The starting design is a 115-residue nanobody set against a largely helical face of a nucleotidyltransferase family protein from Campylobacter sputorum. All structures and outcomes here come from computational prediction, with nothing measured in the laboratory.

Target sequence: MLTKDDILKYLSEIKPLLQKDGIKEIGLFESYAIGEEETNSDVDLVVFTEKEFLDRLKGIDCILYFENLREKISKDLNKPVDLVKVFQKKN

Starting nanobody: EVQLVESGGGLVQTGDSLRLSCAASGSLSDYLTHAWFRQAPGKQRELVARVVAGGITSYADFAKVRFTISRDTAKQTVYLQMSSLRPEDTAVYYCAVSGVNDEYWGQGTQVTVSS

Predicted structure:
Amino acid sequence: MLTKDDILKYLSEIKPLLQKDGIKEIGLFESYAIGEEETNSDVDLVVFTEKEFLDRLKGIDCILYFENLREKISKDLNKPVDLVKVFQKKN
Amino acid sequence: EVQLVESGGGLVQTGDSLRLSCAASGSLSDYLTHAWFRQAPGKQRELVARVVAGGITSYADFAKVRFTISRDTAKQTVYLQMSSLRPEDTAVYYCAVSGVNDEYWGQGTQVTVSS
Repeated sequence: MLTKDDILKYLSEIKPLLQKDGIKEIGLFESYAIGEEETNSDVDLVVFTEKEFLDRLKGIDCILYFENLREKISKDLNKPVDLVKVFQKKN
Repeated sequence: EVQLVESGGGLVQTGDSLRLSCAASGSLSDYLTHAWFRQAPGKQRELVARVVAGGITSYADFAKVRFTISRDTAKQTVYLQMSSLRPEDTAVYYCAVSGVNDEYWGQGTQVTVSS
């Protein structure tokens, strides 16, 4: 069974690669984040991006990037994945 | 962009072992997934094994017991250790790596298992 620790290790290793693309942060939330996951639970992820990411990727390209990312992570973890996107101006 | 070169294929007997190697021209850590696929004559290409970030591995049902994927990041090489080979394992084996929007494939190495 995929655990919270498995997912966190995965995320920590992909984070530098995503940061090269303009993703600021990626994190786990909902059932896996609070340890209430079941065998068939979705993996709920949140990604934070900078305004420059939106400016560089416009319209359809932005949608396709995040759908490709969701699908890639889902295949890597062999679990359904939900990605929530948060676009930040400046923190 | 990375170039991948497979080696280690050949003609072997049923029951033999082989280790396939996939040498990368660049850093394997630049990609999310490292995998082996195979394609037998007249069949579609199929996943054999993959390893992803964090060291999580997955295998096709036919490979779960007999094959092992591993990486040597110092040598920028991905391996497929195959044991107890059978005639139905005869195929071209391909190494692949992928990121979010890109993937790269080697040219393939032929494995032929005689009965």

Numbering runs sequentially along each chain, without an antibody scheme. All three binding loops meet the target. In CDR1, Asp30 forms a salt bridge with target Lys20, Leu32 rests against Ile14, Leu17 and Lys72, and Thr33 hydrogen-bonds to Lys72 and Asp76. In CDR2, Arg50 hydrogen-bonds to the backbone of target Lys75, Val52 and Ala53 lie against Tyr10, and the Gly54 backbone bonds to Glu13. In CDR3, Ser98 and Asn101 hydrogen-bond to target Lys72 and Asn68 respectively, while Val100 sits against Tyr65, Asn68 and Leu69. Every substitution is made in the nanobody, on the best design so far.

Against the target, the Thr33→Ser/Arg50→Lys candidate is predicted to perform better than the starting design. Ser33 keeps the hydrogen bond to target Lys72 but loses the one to Asp76, and Lys50 reaches the Lys75 backbone as arginine did. These contacts do not explain the gain, and neither substitution can be credited alone. Both are carried forward.

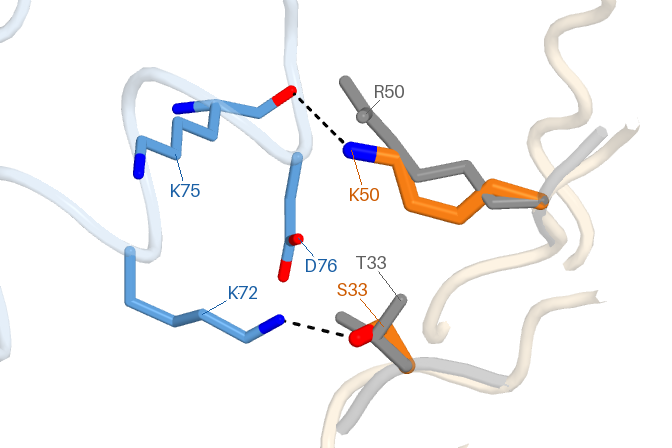
Thr33→Ser/Arg50→Lys beside target Lys72, Lys75 and Asp76, with old side chains gray, new ones orange and target residues blue. Throughout, dashed lines are the polar contacts of just the one model drawn; the text follows the consensus of the predictions, so the two can differ.

Predicted binding after Asp30→Tyr is far worse than that of the best design so far, and no reliable complex emerges. Tyrosine cannot reproduce the salt bridge with target Lys20, and its ring may be hard to accommodate.

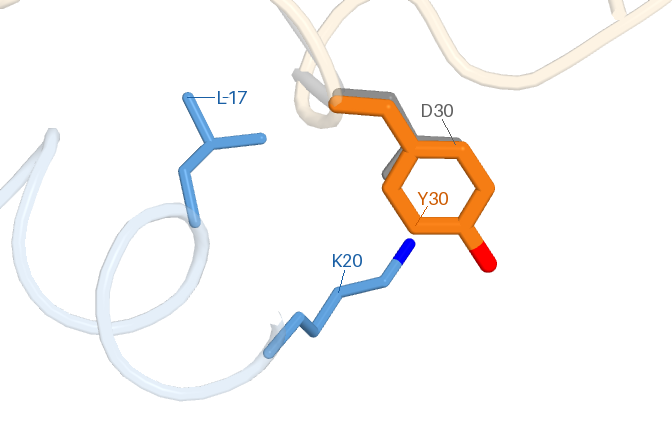
Asp30→Tyr beside target Leu17 and Lys20.

The computed effect of Tyr31→Asn/Ser98→Leu is strongly detrimental, leaving the nanobody's placement uncertain. Tyr31 only grazed target Leu17, whereas Ser98 hydrogen-bonded to Lys72, which a leucine side chain cannot do. That makes position 98 a plausible culprit, though Tyr31 may help shape its own loop.

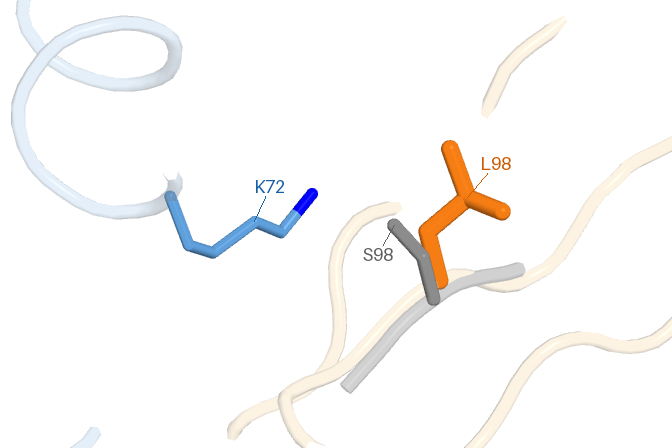
Ser98→Leu near target Lys72, with the candidate laid onto the earlier design's pose.

The Val100→Pro candidate is expected to perform far worse than the best design so far, with no dependable binding arrangement. Valine lay against target Tyr65, Asn68 and Leu69. Proline is also nonpolar, but its ring restricts the backbone and may bend CDR3 away from this patch.

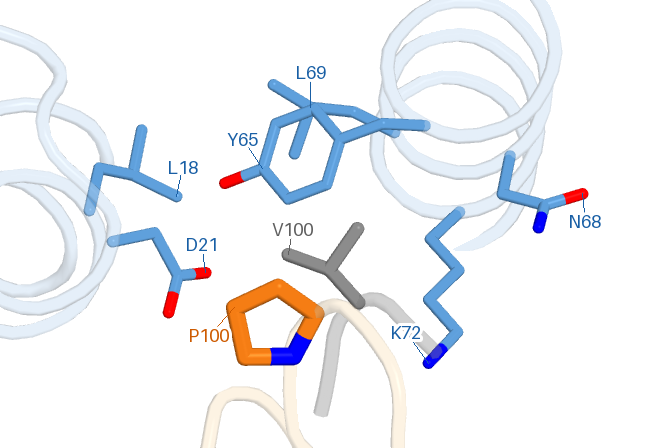
Val100→Pro with target Tyr65, Asn68, Leu69 and nearby residues.

Modelled binding after Ser33→Ala/Gly54→Pro is much poorer, and the complex cannot be placed with confidence. Alanine lacks the hydroxyl that bonded to target Lys72. Proline lacks both glycine's flexibility and its backbone NH, at the spot where the loop bonded to Glu13. Either change could be responsible.

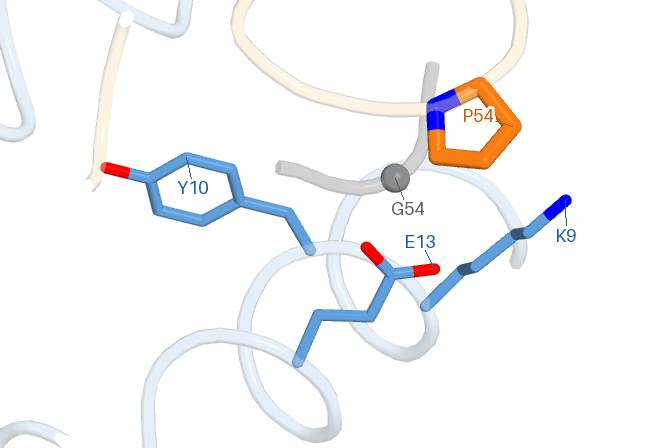
Gly54→Pro near target Lys9, Tyr10 and Glu13, laid onto the earlier design's pose.

The predicted effect of Ala53→Thr is strongly unfavorable, with no trustworthy pose. Alanine's methyl group sat against target Tyr10. Threonine branches immediately beside the backbone, which may demand more room than this helix surface allows.

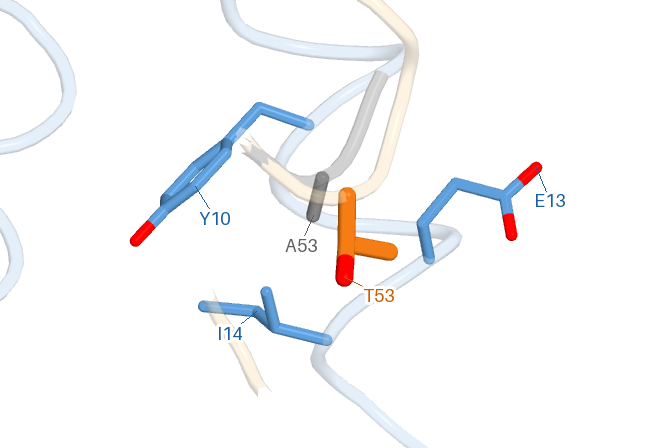
Ala53→Thr beside target Tyr10, Glu13 and Ile14.

The Leu32→Arg/Ser33→Gly candidate is predicted to fare far worse than the best design so far, and its position on the target is unresolved. Arginine brings a positive charge to where leucine met target Ile14, Leu17 and Lys72, a mostly nonpolar spot bordered by a like charge. Glycine also removes the side chain that bonded to Lys72, so the two effects cannot be separated.

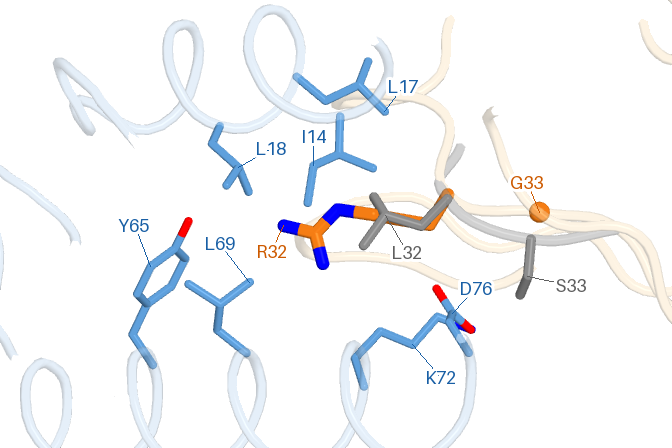
Leu32→Arg/Ser33→Gly near target Ile14, Leu17, Lys72 and Asp76, laid onto the earlier design's pose.

Computed binding after Ala53→Val is far weaker, again without a credible complex. Valine has roughly threonine's shape but no hydroxyl. Their shared result suggests that the difficulty beside target Tyr10 is bulk or branching rather than polarity.

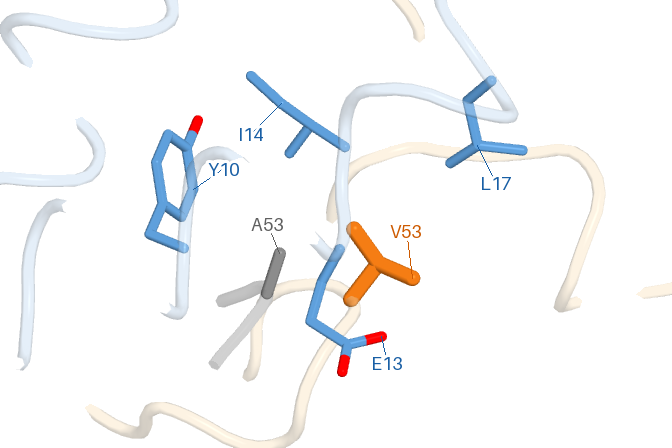
Ala53→Val beside target Tyr10, Glu13, Ile14 and Leu17.

The modelled effect of Asp30→Leu/Lys50→Tyr is severely detrimental, and no settled pose is found. Leucine cannot pair with the charge of target Lys20. Tyrosine replaces the flexible, positive side chain that reached the Lys75 backbone, close to acidic Asp76. Either or both could account for the loss.

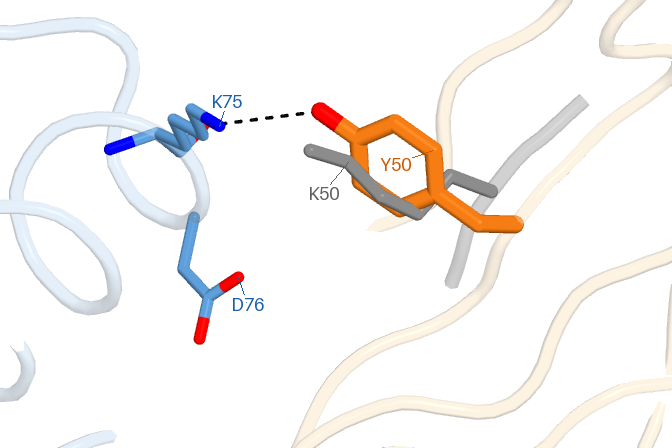
Lys50→Tyr beside target Lys75 and Asp76.

The Ala53→Pro candidate is predicted to perform worse than the best design so far, though by less than threonine or valine. Proline keeps the contact with target Tyr10 and adds Glu13 and Ile14, while the nanobody's Lys50 gains a salt bridge with Asp76. More contact need not mean a better fit: position 53 seems to prefer a very small side chain.

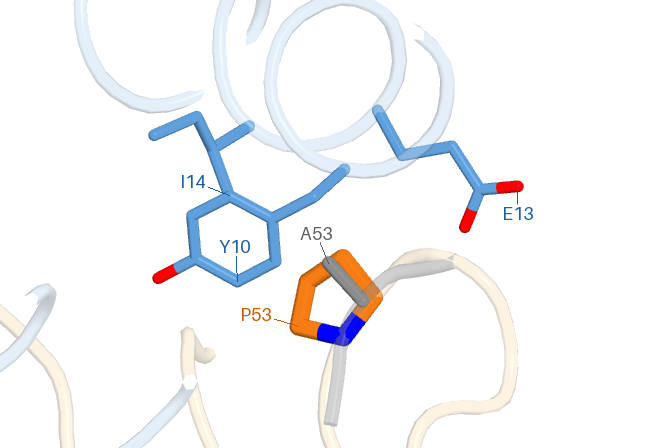
Ala53→Pro beside target Tyr10, Glu13 and Ile14.

Predicted binding after Gly54→Trp is far below that of the best design so far, with no convincing placement. Glycine let the backbone approach target Glu13 closely enough to hydrogen-bond. A large indole ring probably cannot fit between the loop and the helix.

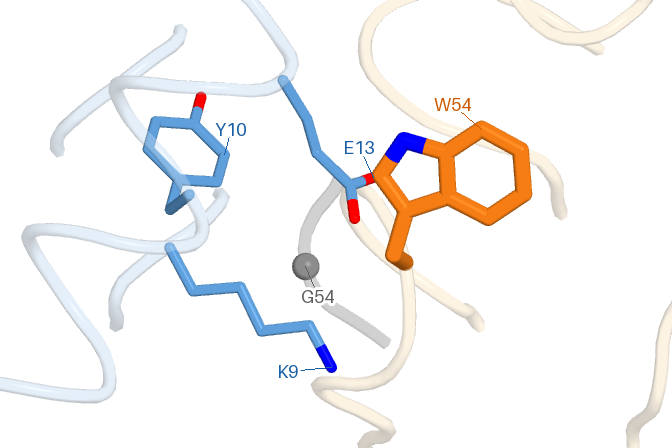
Gly54→Trp near target Lys9, Tyr10 and Glu13, laid onto the earlier design's pose.

The computed effect of Ile56→Tyr is strongly favorable. In CDR2, isoleucine only skimmed target Leu2, Asp6, Asp76 and Leu77, whereas tyrosine settles against Leu2 and Asp6, apparently filling underused space. Elsewhere, Ser33 gains a hydrogen bond to target Asp76, and Lys50 now lies against Asp76 and bonds to Asn78. The Asp30 salt bridge to Lys20 and the Gly54 bond to Glu13 both disappear, so neither seems essential. Tyr56 is carried forward.

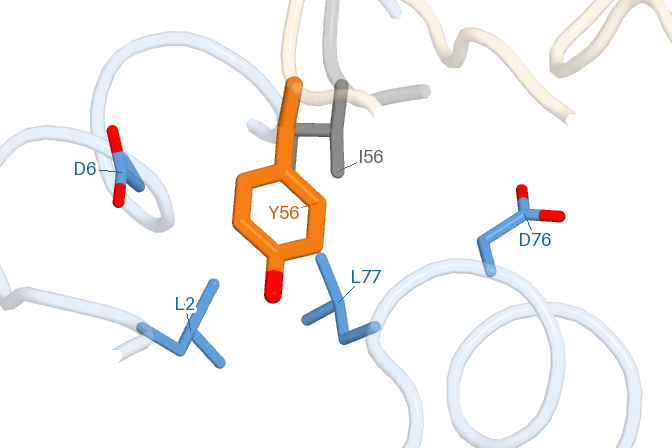
Ile56→Tyr with target Leu2, Asp6, Asp76 and Leu77.

The Gly54→Leu candidate is expected to perform far worse than the best design so far, and yields no reliable complex. Glycine was by now only brushing target Lys9, Tyr10 and Glu13. Light contact does not guarantee free space, and the loop may also need a backbone shape that glycine adopts most easily.

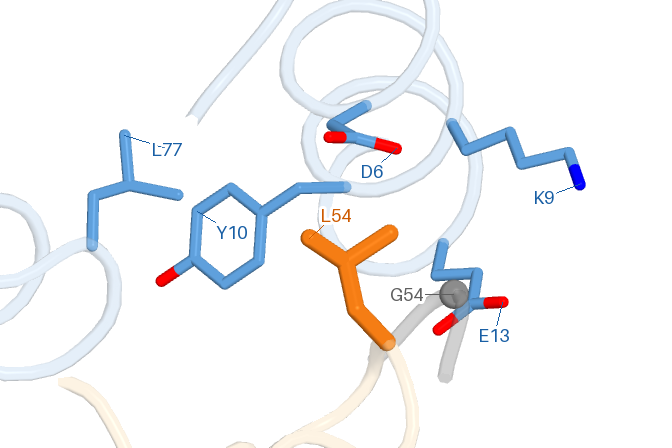
Gly54→Leu with target Lys9, Tyr10, Glu13 and nearby residues.

Modelled binding after Tyr56→Trp is better than that of the best design so far. The broader ring keeps target Leu2 and Asp6 and extends to Leu77 and Asn78, plausibly covering the patch more completely. Lys50 gains a hydrogen bond to the target's Asp76 backbone, while Ala53 loses a contact with Glu13. Trp56 is carried forward.

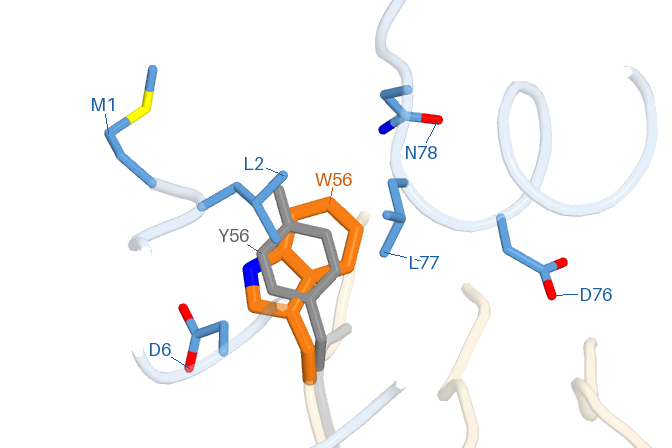
Tyr56→Trp with target Leu2, Asp6, Leu77, Asn78 and their neighbors.

The predicted effect of Trp56→Met is strongly detrimental. Methionine still touches target Leu2, Asp6 and Leu77, but not Asn78. Ser33 and Lys50 lose their hydrogen bonds to Asp76, and Lys50 no longer rests against it. New salt bridges, from Asp30 to target Lys20 and from Lys50 to Asp76, do not compensate. Taken with isoleucine, this suggests that the site rewards a broad, rigid ring more than hydrophobicity alone.

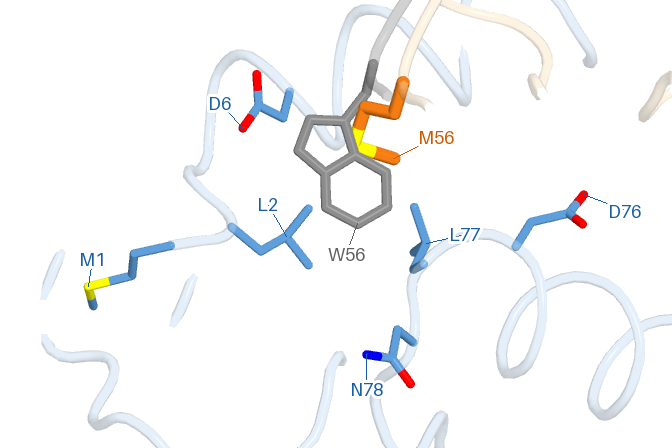
Trp56→Met with target Leu2, Asp6, Leu77, Asn78 and their neighbors.

The Gly54→Ala candidate is predicted to perform far worse than the best design so far. Alanine presses on target Lys9 and Tyr10, and its backbone bonds to Glu13. The same two salt bridges appear, and Leu32 regains target Leu17. However, Leu32 loses Lys72, and Ser33 loses its bonds to both Lys72 and Asp76. Even one methyl group seems enough to shift the nanobody off these central contacts.

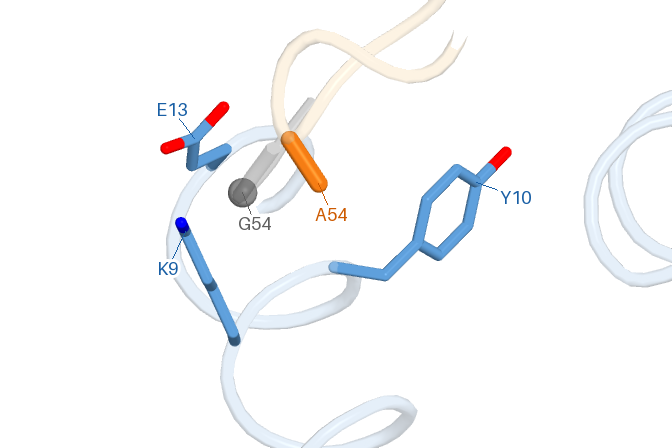
Gly54→Ala beside target Lys9, Tyr10 and Glu13.

The best design overall carries Thr33→Ser/Arg50→Lys/Ile56→Trp. It is predicted to bind far better than the starting design, and its interface is modelled with confidence.

Final nanobody: EVQLVESGGGLVQTGDSLRLSCAASGSLSDYLSHAWFRQAPGKQRELVAKVVAGGWTSYADFAKVRFTISRDTAKQTVYLQMSSLRPEDTAVYYCAVSGVNDEYWGQGTQVTVSS

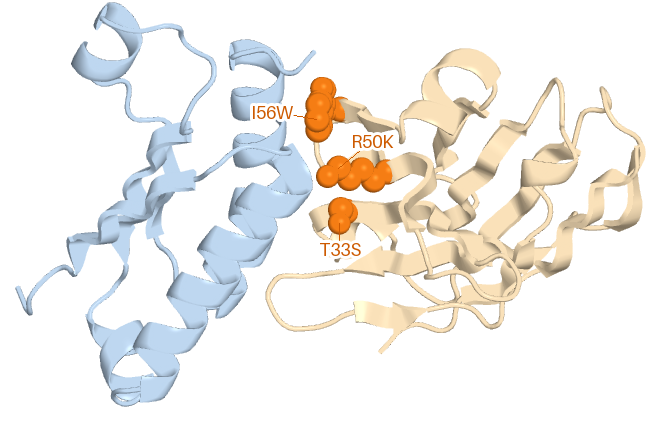
The whole final complex, with the target pale blue, the nanobody pale orange and side chains that differ from the start as orange spheres.

Against this target, the predictions most clearly favor a large aromatic at nanobody position 56, ideally tryptophan, covering target Leu2, Asp6, Leu77 and Asn78. Nearby, they favor glycine at 54 and alanine at 53, which joins Val52 against target Tyr10.

The favored design also holds a polar network around target Lys72 to Asn78. Ser33 bonds to Lys72 and Asp76, Ser98 to Lys72, and Ser58 to Asn78, while Lys50 reaches Asn78 and the backbone of Lys75 and Asp76. Nonpolar Leu32 rests on target Ile14 and Lys72, Val100 covers Tyr65, Asn68 and Leu69, and Asn101 bonds to Asn68. Small hydroxyl side chains at 33 and 98, lysine at 50 and leucine at 32 are sensible to keep, although they were varied only in pairs.

The predictions disfavor enlarging positions 53 or 54, proline at 100, tyrosine at 30 and methionine at 56. They also give little reason to chase extra salt bridges at the expense of the packing and hydrogen bonds around target Lys72 and Asp76.